Swap by swap on an acyltransferase: a small helical binder meets a glutamate-rich loop

The target is an acyltransferase from Alkalilimnicola ehrlichii, or possibly one domain of it. Every structure here is a computed model, and the direction of each binding change was likewise predicted, with no measurement to confirm it.

Target sequence: MSDFDHLILGDSREVFDLGTSARVQAATEALAAQTEHEIAIVSRDLEASLYGSLPFIDAIRRMVAARRRNTRIRFLIHDPRPAILNRHRLVDLIRRLSSYLEVRVMGNEYREFNESFFVADRLAYLHRPTGDRFDGRVCFHDPLAARRLLGLFDEMWEYGTHDPNFRRLHL

Starting design, a 76-residue minibinder: DDDDDEERERLRQRLLAAVAELRRRGLAAAFPGLDRAAVDRMDPSERSRHLVYVRAFLREDRRARRSSGGGRRPSR

Co-folded model of the target and the binder:
């Protein structure tokens, strides 16, 4: 049971500092477990320890199984190669569930952007200002901060490109 | 490598253009101290962060002006 399992997405306004991989993993899993409609993630390489964990994958499957027409899960990443080469658990889901899950590769416009963040349901966030470190913060209810991060996400997403390795092959 | 240098120079130029757009719109106060000298001191990741923050701000300002009938500067 993690420090975050008692928090309520859309209600709990406390801000928690993160400083270790274990706390980032626990916070990521707790946010994903309560997310119902939207996820927006900026990550260097889809970080398998965070977004390839079984609890995270189960949360994604649960969101999609609800079959809401407003469900949208977006990943913006710099480097797709580790996910493809190491058979990241999300790759097959992205290929099969493209009406719900989309991945784009960071465009040249923002290739040097090095922050990482996870925005849940336009309400909650996990933000690491230096994406290769575990220093960060999480809040289960801060709509203003979530809106700000989504503004950055949408600006960068506009320049994002598609990688054919995330498409379903039809032979 | 040479491709990285070209992309980093494009980034610098794009940020300078975004800063100039803030000035043209009278919005420079939203990013105090963000001038050419500040941009030239930044490393590429700082430039990229500022570029996305400025462009996201300009997008939000444009949307807000269309909603309110235009002509007013947003207050901070």
């Amino acid at each position: 049971m993690s420090d975050f399992d008692h928090l309520i997405l859309g209600d709990s306004r406390e801000v928690f500092d993160l400083g270790t991989s274990a706390r980032v993993q626990a916070a990521t899993e707790a946010l994903a477990a309560q997310t119902e409609h939207e996820i927006a993630i900026v990550s260097r390489d889809l970080e398998a320890s965070l977004y390839g964990s079984l609890p995270f994958i189960d949360a994604i499957r649960r969101m999609v199984a609800a079959r809401r027409r407003n469900t949208r899960i977006r990943f913006l990443i710099h480097d797709p190669r580790p996910a493809i080469l190491n058979r990241h658990r999300l790759v097959d889901l992205i290929r099969r569930l493209s009406s719900y899950l989309e991945v784009r590769v960071m465009g040249n416009e923002y290739r040097e952007f090095n922050e990482s963040f996870f925005v849940a349901d336009r309400l909650a966030y996990l933000h690491r200002p230096t994406g290769d470190r575990f220093d960060g913060r999480v809040c289960f209810h801060d709509p203003l901060a979530a809106r700000r991060l989504l503004g950055l996400f949408d600006e960068m997403w506009e320049y994002g490109t598609h990688d054919p390795n995330f498409r379903r092959l039809h032979l | 490598d040479d491709d990285d240098d070209e992309e980093r120079e494009r980034l610098r130029q794009r940020l300078l253009a975004a800063v100039a757009e803030l000035r043209r719109r009278g919005l420079a106060a939203a990013f105090p101290g963000l001038d050419r000298a500040a941009v030239d001191r930044m490393d590429p990741s700082e430039r990229s962060r500022h570029l996305v923050y400025v462009r996201a701000f300009l997008r939000e300002d444009r949307r807000a002006r269309r909603s309110s009938g235009g002509g007013r500067r947003p207050s901070r």

The starting design laid two of its helices, the first and the third, against the target. They faced a loop running from Asn108 to Glu115 and a helical stretch from Arg147 to Glu158. Both are rich in glutamate, and the binder met them with arginines: Arg8, Arg14, Arg49, Arg55 and Arg59 all formed salt bridges to target glutamates. Between these charges, the binder's Leu51 and Val52 rested on the target's Tyr110, and Val52 also reached Phe113, Leu152 and Met156. This design was the first baseline.

Round 1 paired p.Ser48Val + p.Ala56Arg, both on helix 3. Ser48 had touched the target's Glu112 and Phe113 and hydrogen-bonded to the backbone of Phe113, while Ala56 had sat against Leu152. The pair was predicted to destabilize the complex strongly, so the baseline stayed. Val48 kept its neighbors and added Tyr110, but lost the hydrogen bond; Arg56 moved to Gly151. A likely problem is the long, charged arginine replacing a small side chain beside Leu152, though the two swaps were not separated.

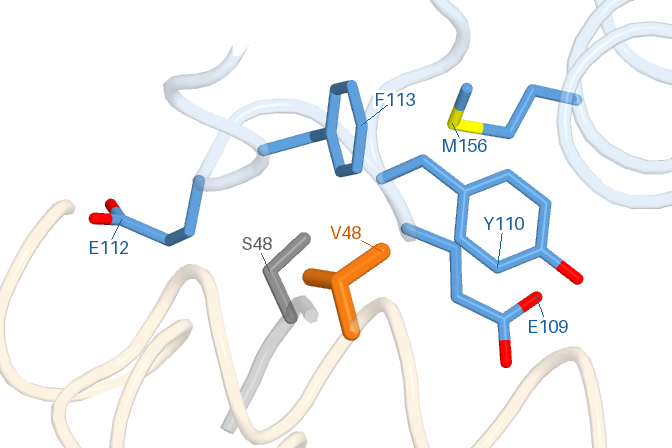
Binder p.Ser48Val, old side chain in gray and new one in orange, with the target's Glu109, Tyr110, Glu112, Phe113 and Met156 in blue. Only one of the repeated predictions is pictured each time, with dashes for its possible hydrogen bonds; a bond that most other predictions lack is treated as absent in the text.

Round 2 was p.Ser67Ala, far along helix 3, where the serine had no steady contact with the target. The swap ranked level with the baseline, which was kept. Ala67 touched nothing either, and a site away from the interface would be expected to matter little.

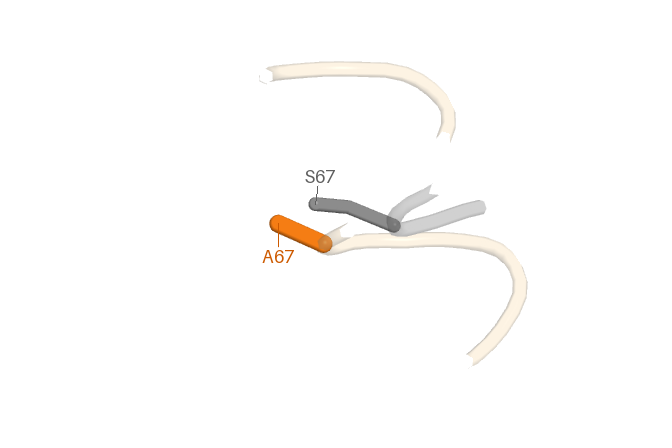
Binder p.Ser67Ala, with no target residue close enough to be drawn.

Round 3 combined p.Arg55Thr + p.Glu60Gln on helix 3. Arg55 had bridged the target's Glu109 and Glu155 and hydrogen-bonded to Tyr110 and Tyr159; Glu60 had no steady contact. The double swap ranked far lower and was dropped. The model no longer placed the binder with confidence, so its new contacts cannot be read. Losing the positive charge between two glutamates is the probable cause.

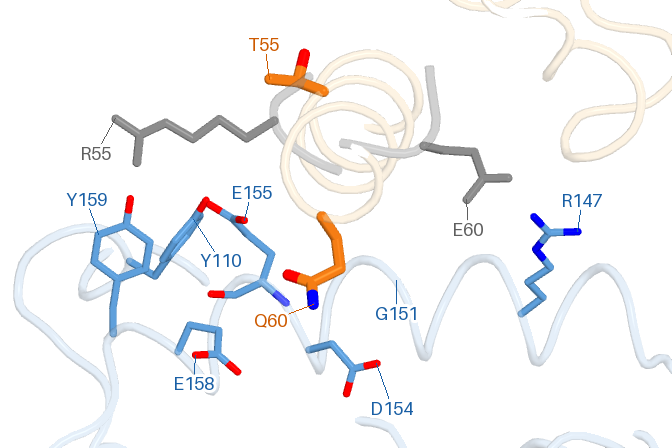
Binder p.Arg55Thr and p.Glu60Gln near the target's Tyr110, Arg147, Gly151, Asp154, Glu155, Glu158 and Tyr159.

Round 4 joined p.Leu11Phe on helix 1 to p.Arg59Lys on helix 3. Leu11 had rested on the target's Glu112, and Arg59 had paired with Glu155. Together they were predicted to destabilize the complex, and the baseline held. Phe11 turned to Asn108, Glu109 and Arg111, while Lys59 bridged both Glu155 and Glu158. Arg8 lost its salt bridge to Glu112, perhaps because the bulkier phenylalanine disturbed its surroundings.

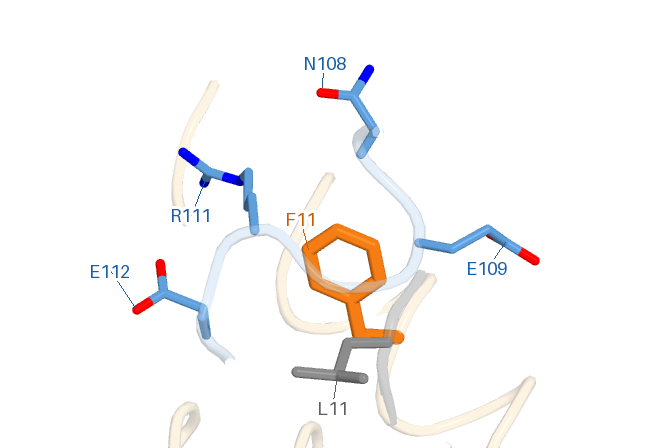
Binder p.Leu11Phe beside the target's Asn108, Glu109, Arg111 and Glu112.

Round 5 brought p.Glu7His on helix 1 and p.Ser48Ala on helix 3. Glu7 had lain against the target's Asn108 and Arg111; Ser48 had its contacts with Glu112 and Phe113 and its hydrogen bond to the Phe113 backbone. This pair ranked higher and became the new baseline. His7 stayed on Arg111, and Ala48 kept both neighbors without the hydrogen bond. A small, apolar side chain plausibly suits the surface of Phe113, but the credit cannot be divided between the swaps.

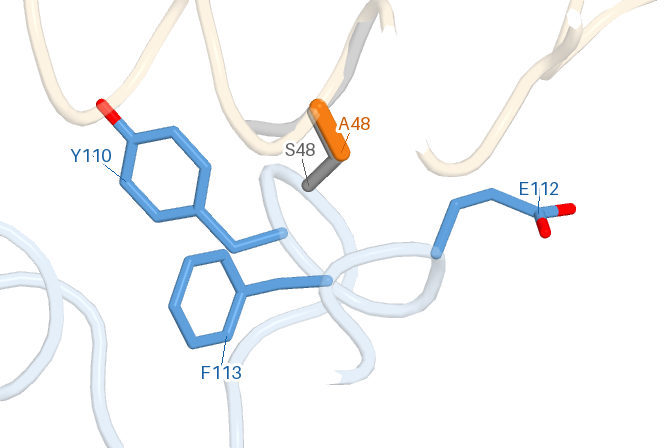
Binder p.Ser48Ala against the target's Tyr110, Glu112 and Phe113.

Round 6 tried p.Ala56Met + p.Glu60Lys on helix 3. In the new baseline Ala56 touched the target's Leu152, and Glu60 formed a salt bridge with Arg147. The predicted loss was large, and the baseline was unchanged. Met56 reached Gly151 as well as Leu152, whereas Lys60 held nothing steadily. Putting a positive charge near Arg147 would replace attraction with repulsion, though the larger Met56 may also have contributed.

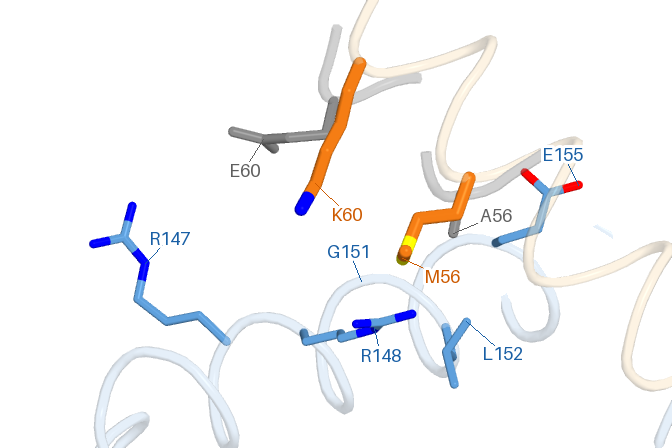
Binder p.Ala56Met and p.Glu60Lys near the target's Arg147, Arg148, Gly151, Leu152 and Glu155.

Round 7 set p.Ala48Arg beside p.Leu51Phe, again on helix 3. Ala48 had touched the target's Glu112 and Phe113, and Leu51 had covered Tyr110. The pair ranked lower and was not carried forward. The whole binder shifted in the model: neither new side chain kept a steady contact, and helix 1 lost its salt bridges from Asp4 to Arg111 and from Arg8 to Glu112. Two larger side chains may have been too much for this close surface.

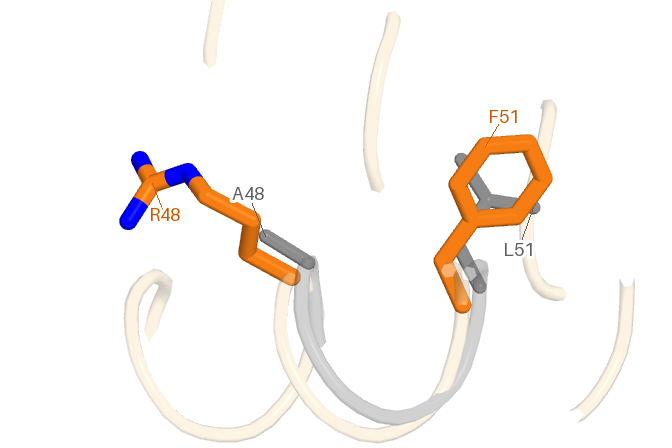
Binder p.Ala48Arg and p.Leu51Phe, the old binder laid onto the new pose, with no target residue close enough to be drawn.

Round 8 held p.Arg8His on helix 1 and p.Ser45Gln at the start of helix 3. Arg8 had bridged the target's Glu112, and Ser45 had only brushed Glu112 and Asn114. The result was a tie, and the baseline remained. His8 hydrogen-bonded to Glu112, while Gln45 did the same with Asn114. Polar contact was kept at both places, which may explain the small effect.

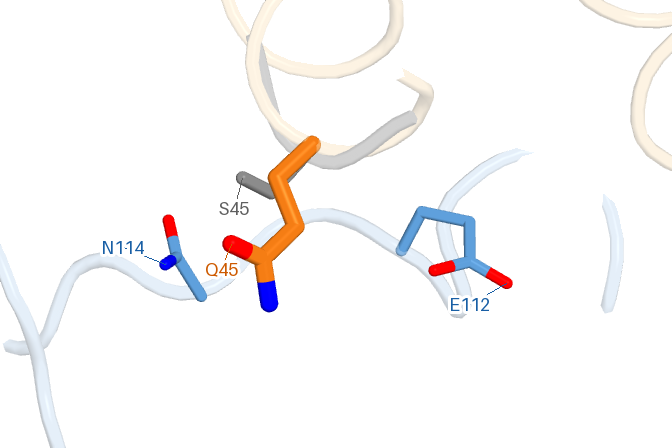
Binder p.Ser45Gln near the target's Glu112 and Asn114.

Round 9 was p.Arg14Leu on helix 1, replacing an arginine that had lain along the target's Glu109 and paired with its charge. No real change was predicted, so the baseline stood. Leu14 still touched Glu109 but could not form the salt bridge. Elsewhere, Arg55 exchanged its bridge to Glu109 for one to Glu155, which may have offset the loss.

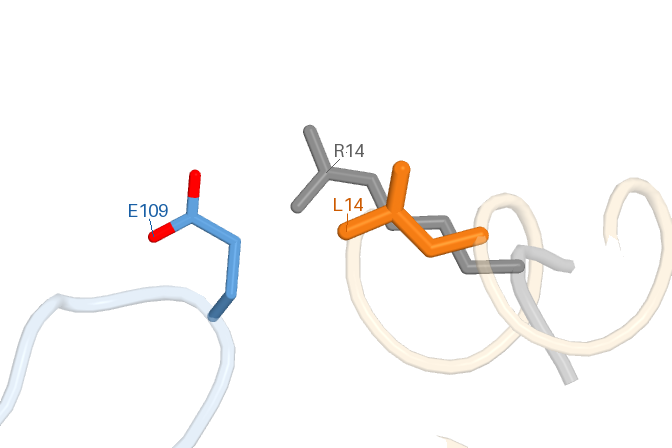
Binder p.Arg14Leu beside the target's Glu109.

Round 10 coupled p.Arg49Ala + p.Val52Ile on helix 3. Arg49 had paired with the target's Glu115, and Val52 had filled the space among Tyr110, Phe113, Leu152 and Met156. The complex was predicted to be far less stable, and the swaps were discarded. Ala49 moved onto Phe113, leaving Glu115 without its partner; Ile52 kept every old contact and added Glu155. The lost charge pair is one possible reason, the extra bulk at 52 another.

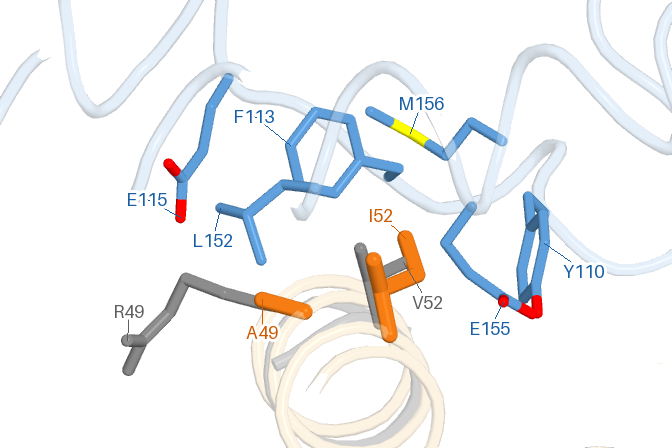
Binder p.Val52Ile and p.Arg49Ala with the target's Tyr110, Phe113, Glu115, Leu152, Glu155 and Met156.

Round 11 offered p.Arg49His + p.Arg59Met on the same helix. Arg49 had bridged the target's Glu115, and Arg59 had bridged Glu155 and Glu158. The pair ranked far lower, leaving the baseline as it was. His49 still hydrogen-bonded to Glu115, but Met59 only grazed Glu155. An uncharged side chain facing two glutamates is the more obvious weakness, though not an isolated one.

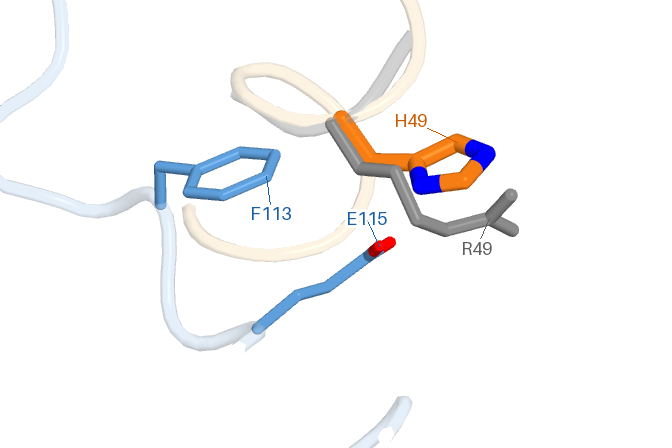
Binder p.Arg49His near the target's Phe113 and Glu115.

Round 12 tested p.Leu51Phe alone, with the leucine resting on the target's Tyr110 in the baseline. The prediction was strongly destabilizing, and leucine was retained. Phe51 still touched Tyr110, while Arg55 moved its salt bridge from Glu109 to Glu155. The contacts do not account for so large a drop; the aromatic ring's greater size is a tentative explanation.

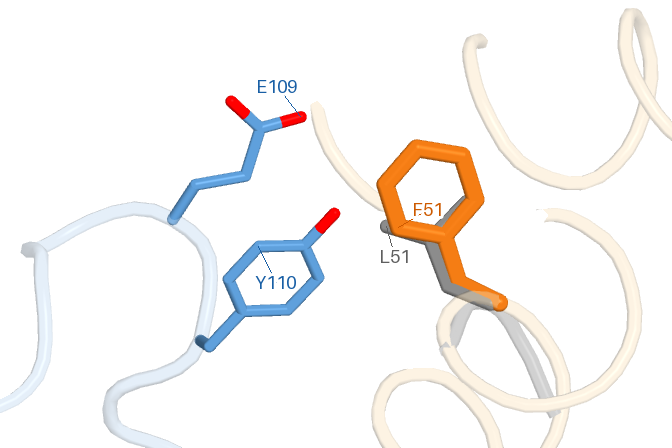
Binder p.Leu51Phe with the target's Glu109 and Tyr110.

Round 13 made a single swap, p.Arg49Ser, at the position that had paired with the target's Glu115. It was predicted to stabilize the complex, and the design became the new baseline. Ser49 rested on Phe113 and hydrogen-bonded to Glu115. A short polar side chain can apparently serve both neighbors, even without the salt bridge.

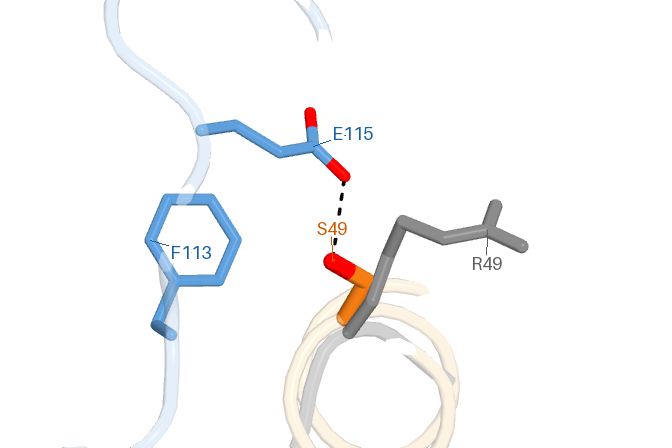
Binder p.Arg49Ser beside the target's Phe113 and Glu115.

Round 14 was p.Arg8Phe on helix 1, where the arginine lay against the target's Glu112 and formed a salt bridge with it. The two designs ranked about equal, so Arg8 stayed. Phe8 kept the contact but not the charge pairing, suggesting that this salt bridge adds little to the prediction.

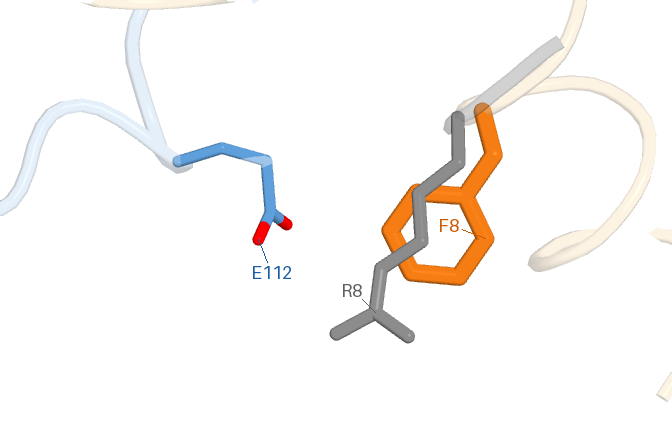
Binder p.Arg8Phe against the target's Glu112.

Round 15 examined p.Val52Ile alone. Val52 touched the target's Tyr110, Phe113, Leu152, Glu155 and Met156. The swap ranked far lower, and valine was kept. Ile52 listed exactly the same neighbors, so the contacts give no explanation; a crowded site with no room for the slightly larger side chain is a reasonable guess.

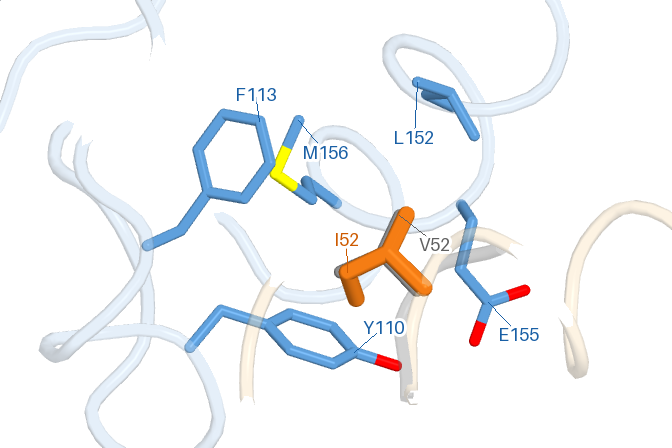
Binder p.Val52Ile among the target's Tyr110, Phe113, Leu152, Glu155 and Met156.

Round 16 returned to helix 1 with p.Arg8His, again replacing the salt bridge to the target's Glu112. It was predicted to be neutral, and the baseline did not move. His8 touched Glu112 and hydrogen-bonded to it, another sign that this position tolerates different side chains.

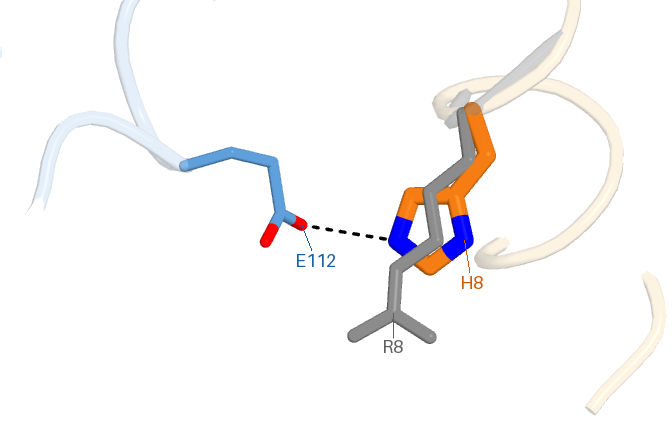
Binder p.Arg8His beside the target's Glu112.

Round 17 was p.Arg14Lys, at the helix 1 position paired with the target's Glu109. Nothing separated it from the baseline, which carried on. Lys14 kept both the contact and the salt bridge, as expected when one positive side chain replaces another.

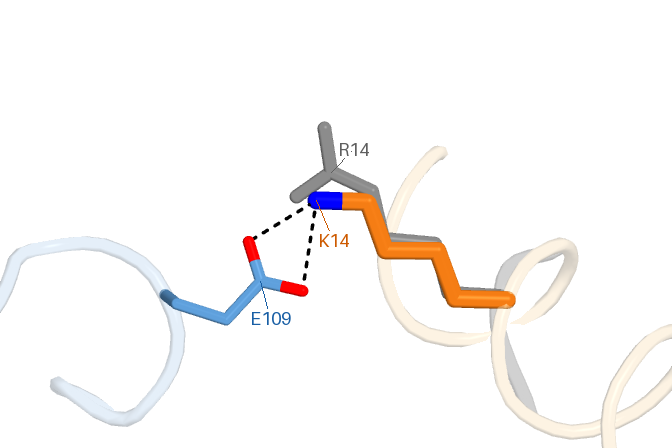
Binder p.Arg14Lys beside the target's Glu109.

Round 18 united p.Asp4Ser on helix 1 with p.Ala48Thr on helix 3. Asp4 had bridged the target's Arg111, and Ala48 had touched Glu112 and Phe113. The outcome was again a tie, and neither swap was adopted. Ser4 hardly reached Arg111, while Thr48 added Tyr110 to its neighbors. That gain may have balanced the lost charge pair.

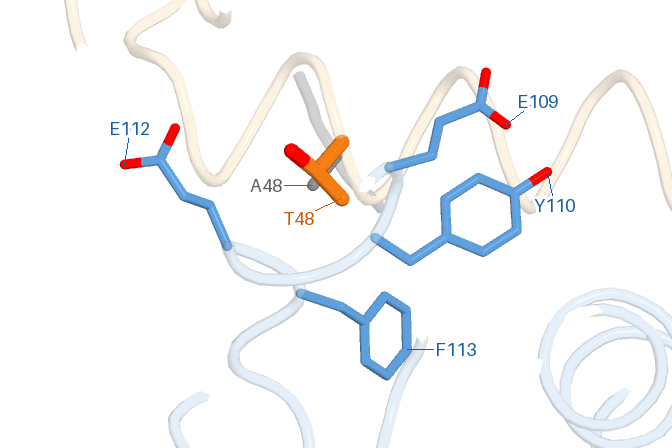
Binder p.Ala48Thr near the target's Glu109, Tyr110, Glu112 and Phe113.

The best design overall was therefore the one from round 13, carrying p.Glu7His + p.Ser48Ala + p.Arg49Ser. It ranked far higher than the starting design, and its interface was modelled with confidence.

Final design: DDDDDEHRERLRQRLLAAVAELRRRGLAAAFPGLDRAAVDRMDPSERASHLVYVRAFLREDRRARRSSGGGRRPSR

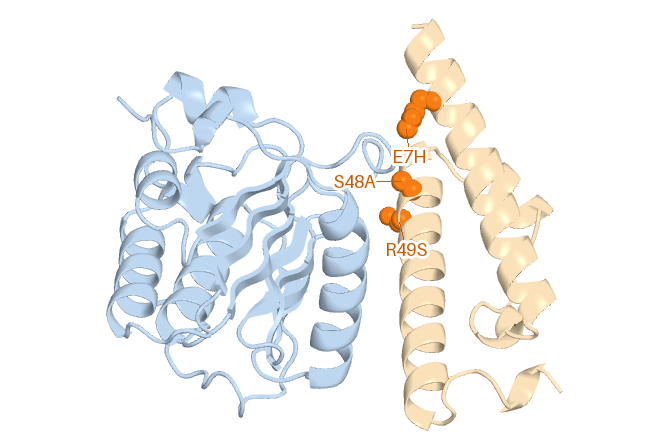
The whole final complex, target in pale blue and binder in pale orange, with the side chains that differ from the start as orange spheres.

What does this target want from a binder? The predictions favor a closely fitted helix 3. Leu51 and Val52 should stay as they are, since phenylalanine at 51 and isoleucine at 52 each ranked far lower alone. Position 48 favors something small: alanine arrived in a winning pair, and threonine came within a tie. Position 49 favors serine, which meets both Phe113 and Glu115. Ala56 is best left small, although arginine and methionine there were tried only alongside other swaps.

Charge should complement the target. Arg55 and Arg59 face glutamates, and Glu60 faces Arg147; designs that removed or reversed these charges fell far behind, but always in pairs, so each residue's share is uncertain. Helix 1 is more forgiving: positions 8 and 14 took several side chains with little predicted change. The thing to avoid is added bulk in the tight middle of helix 3, even when the contacts look unchanged.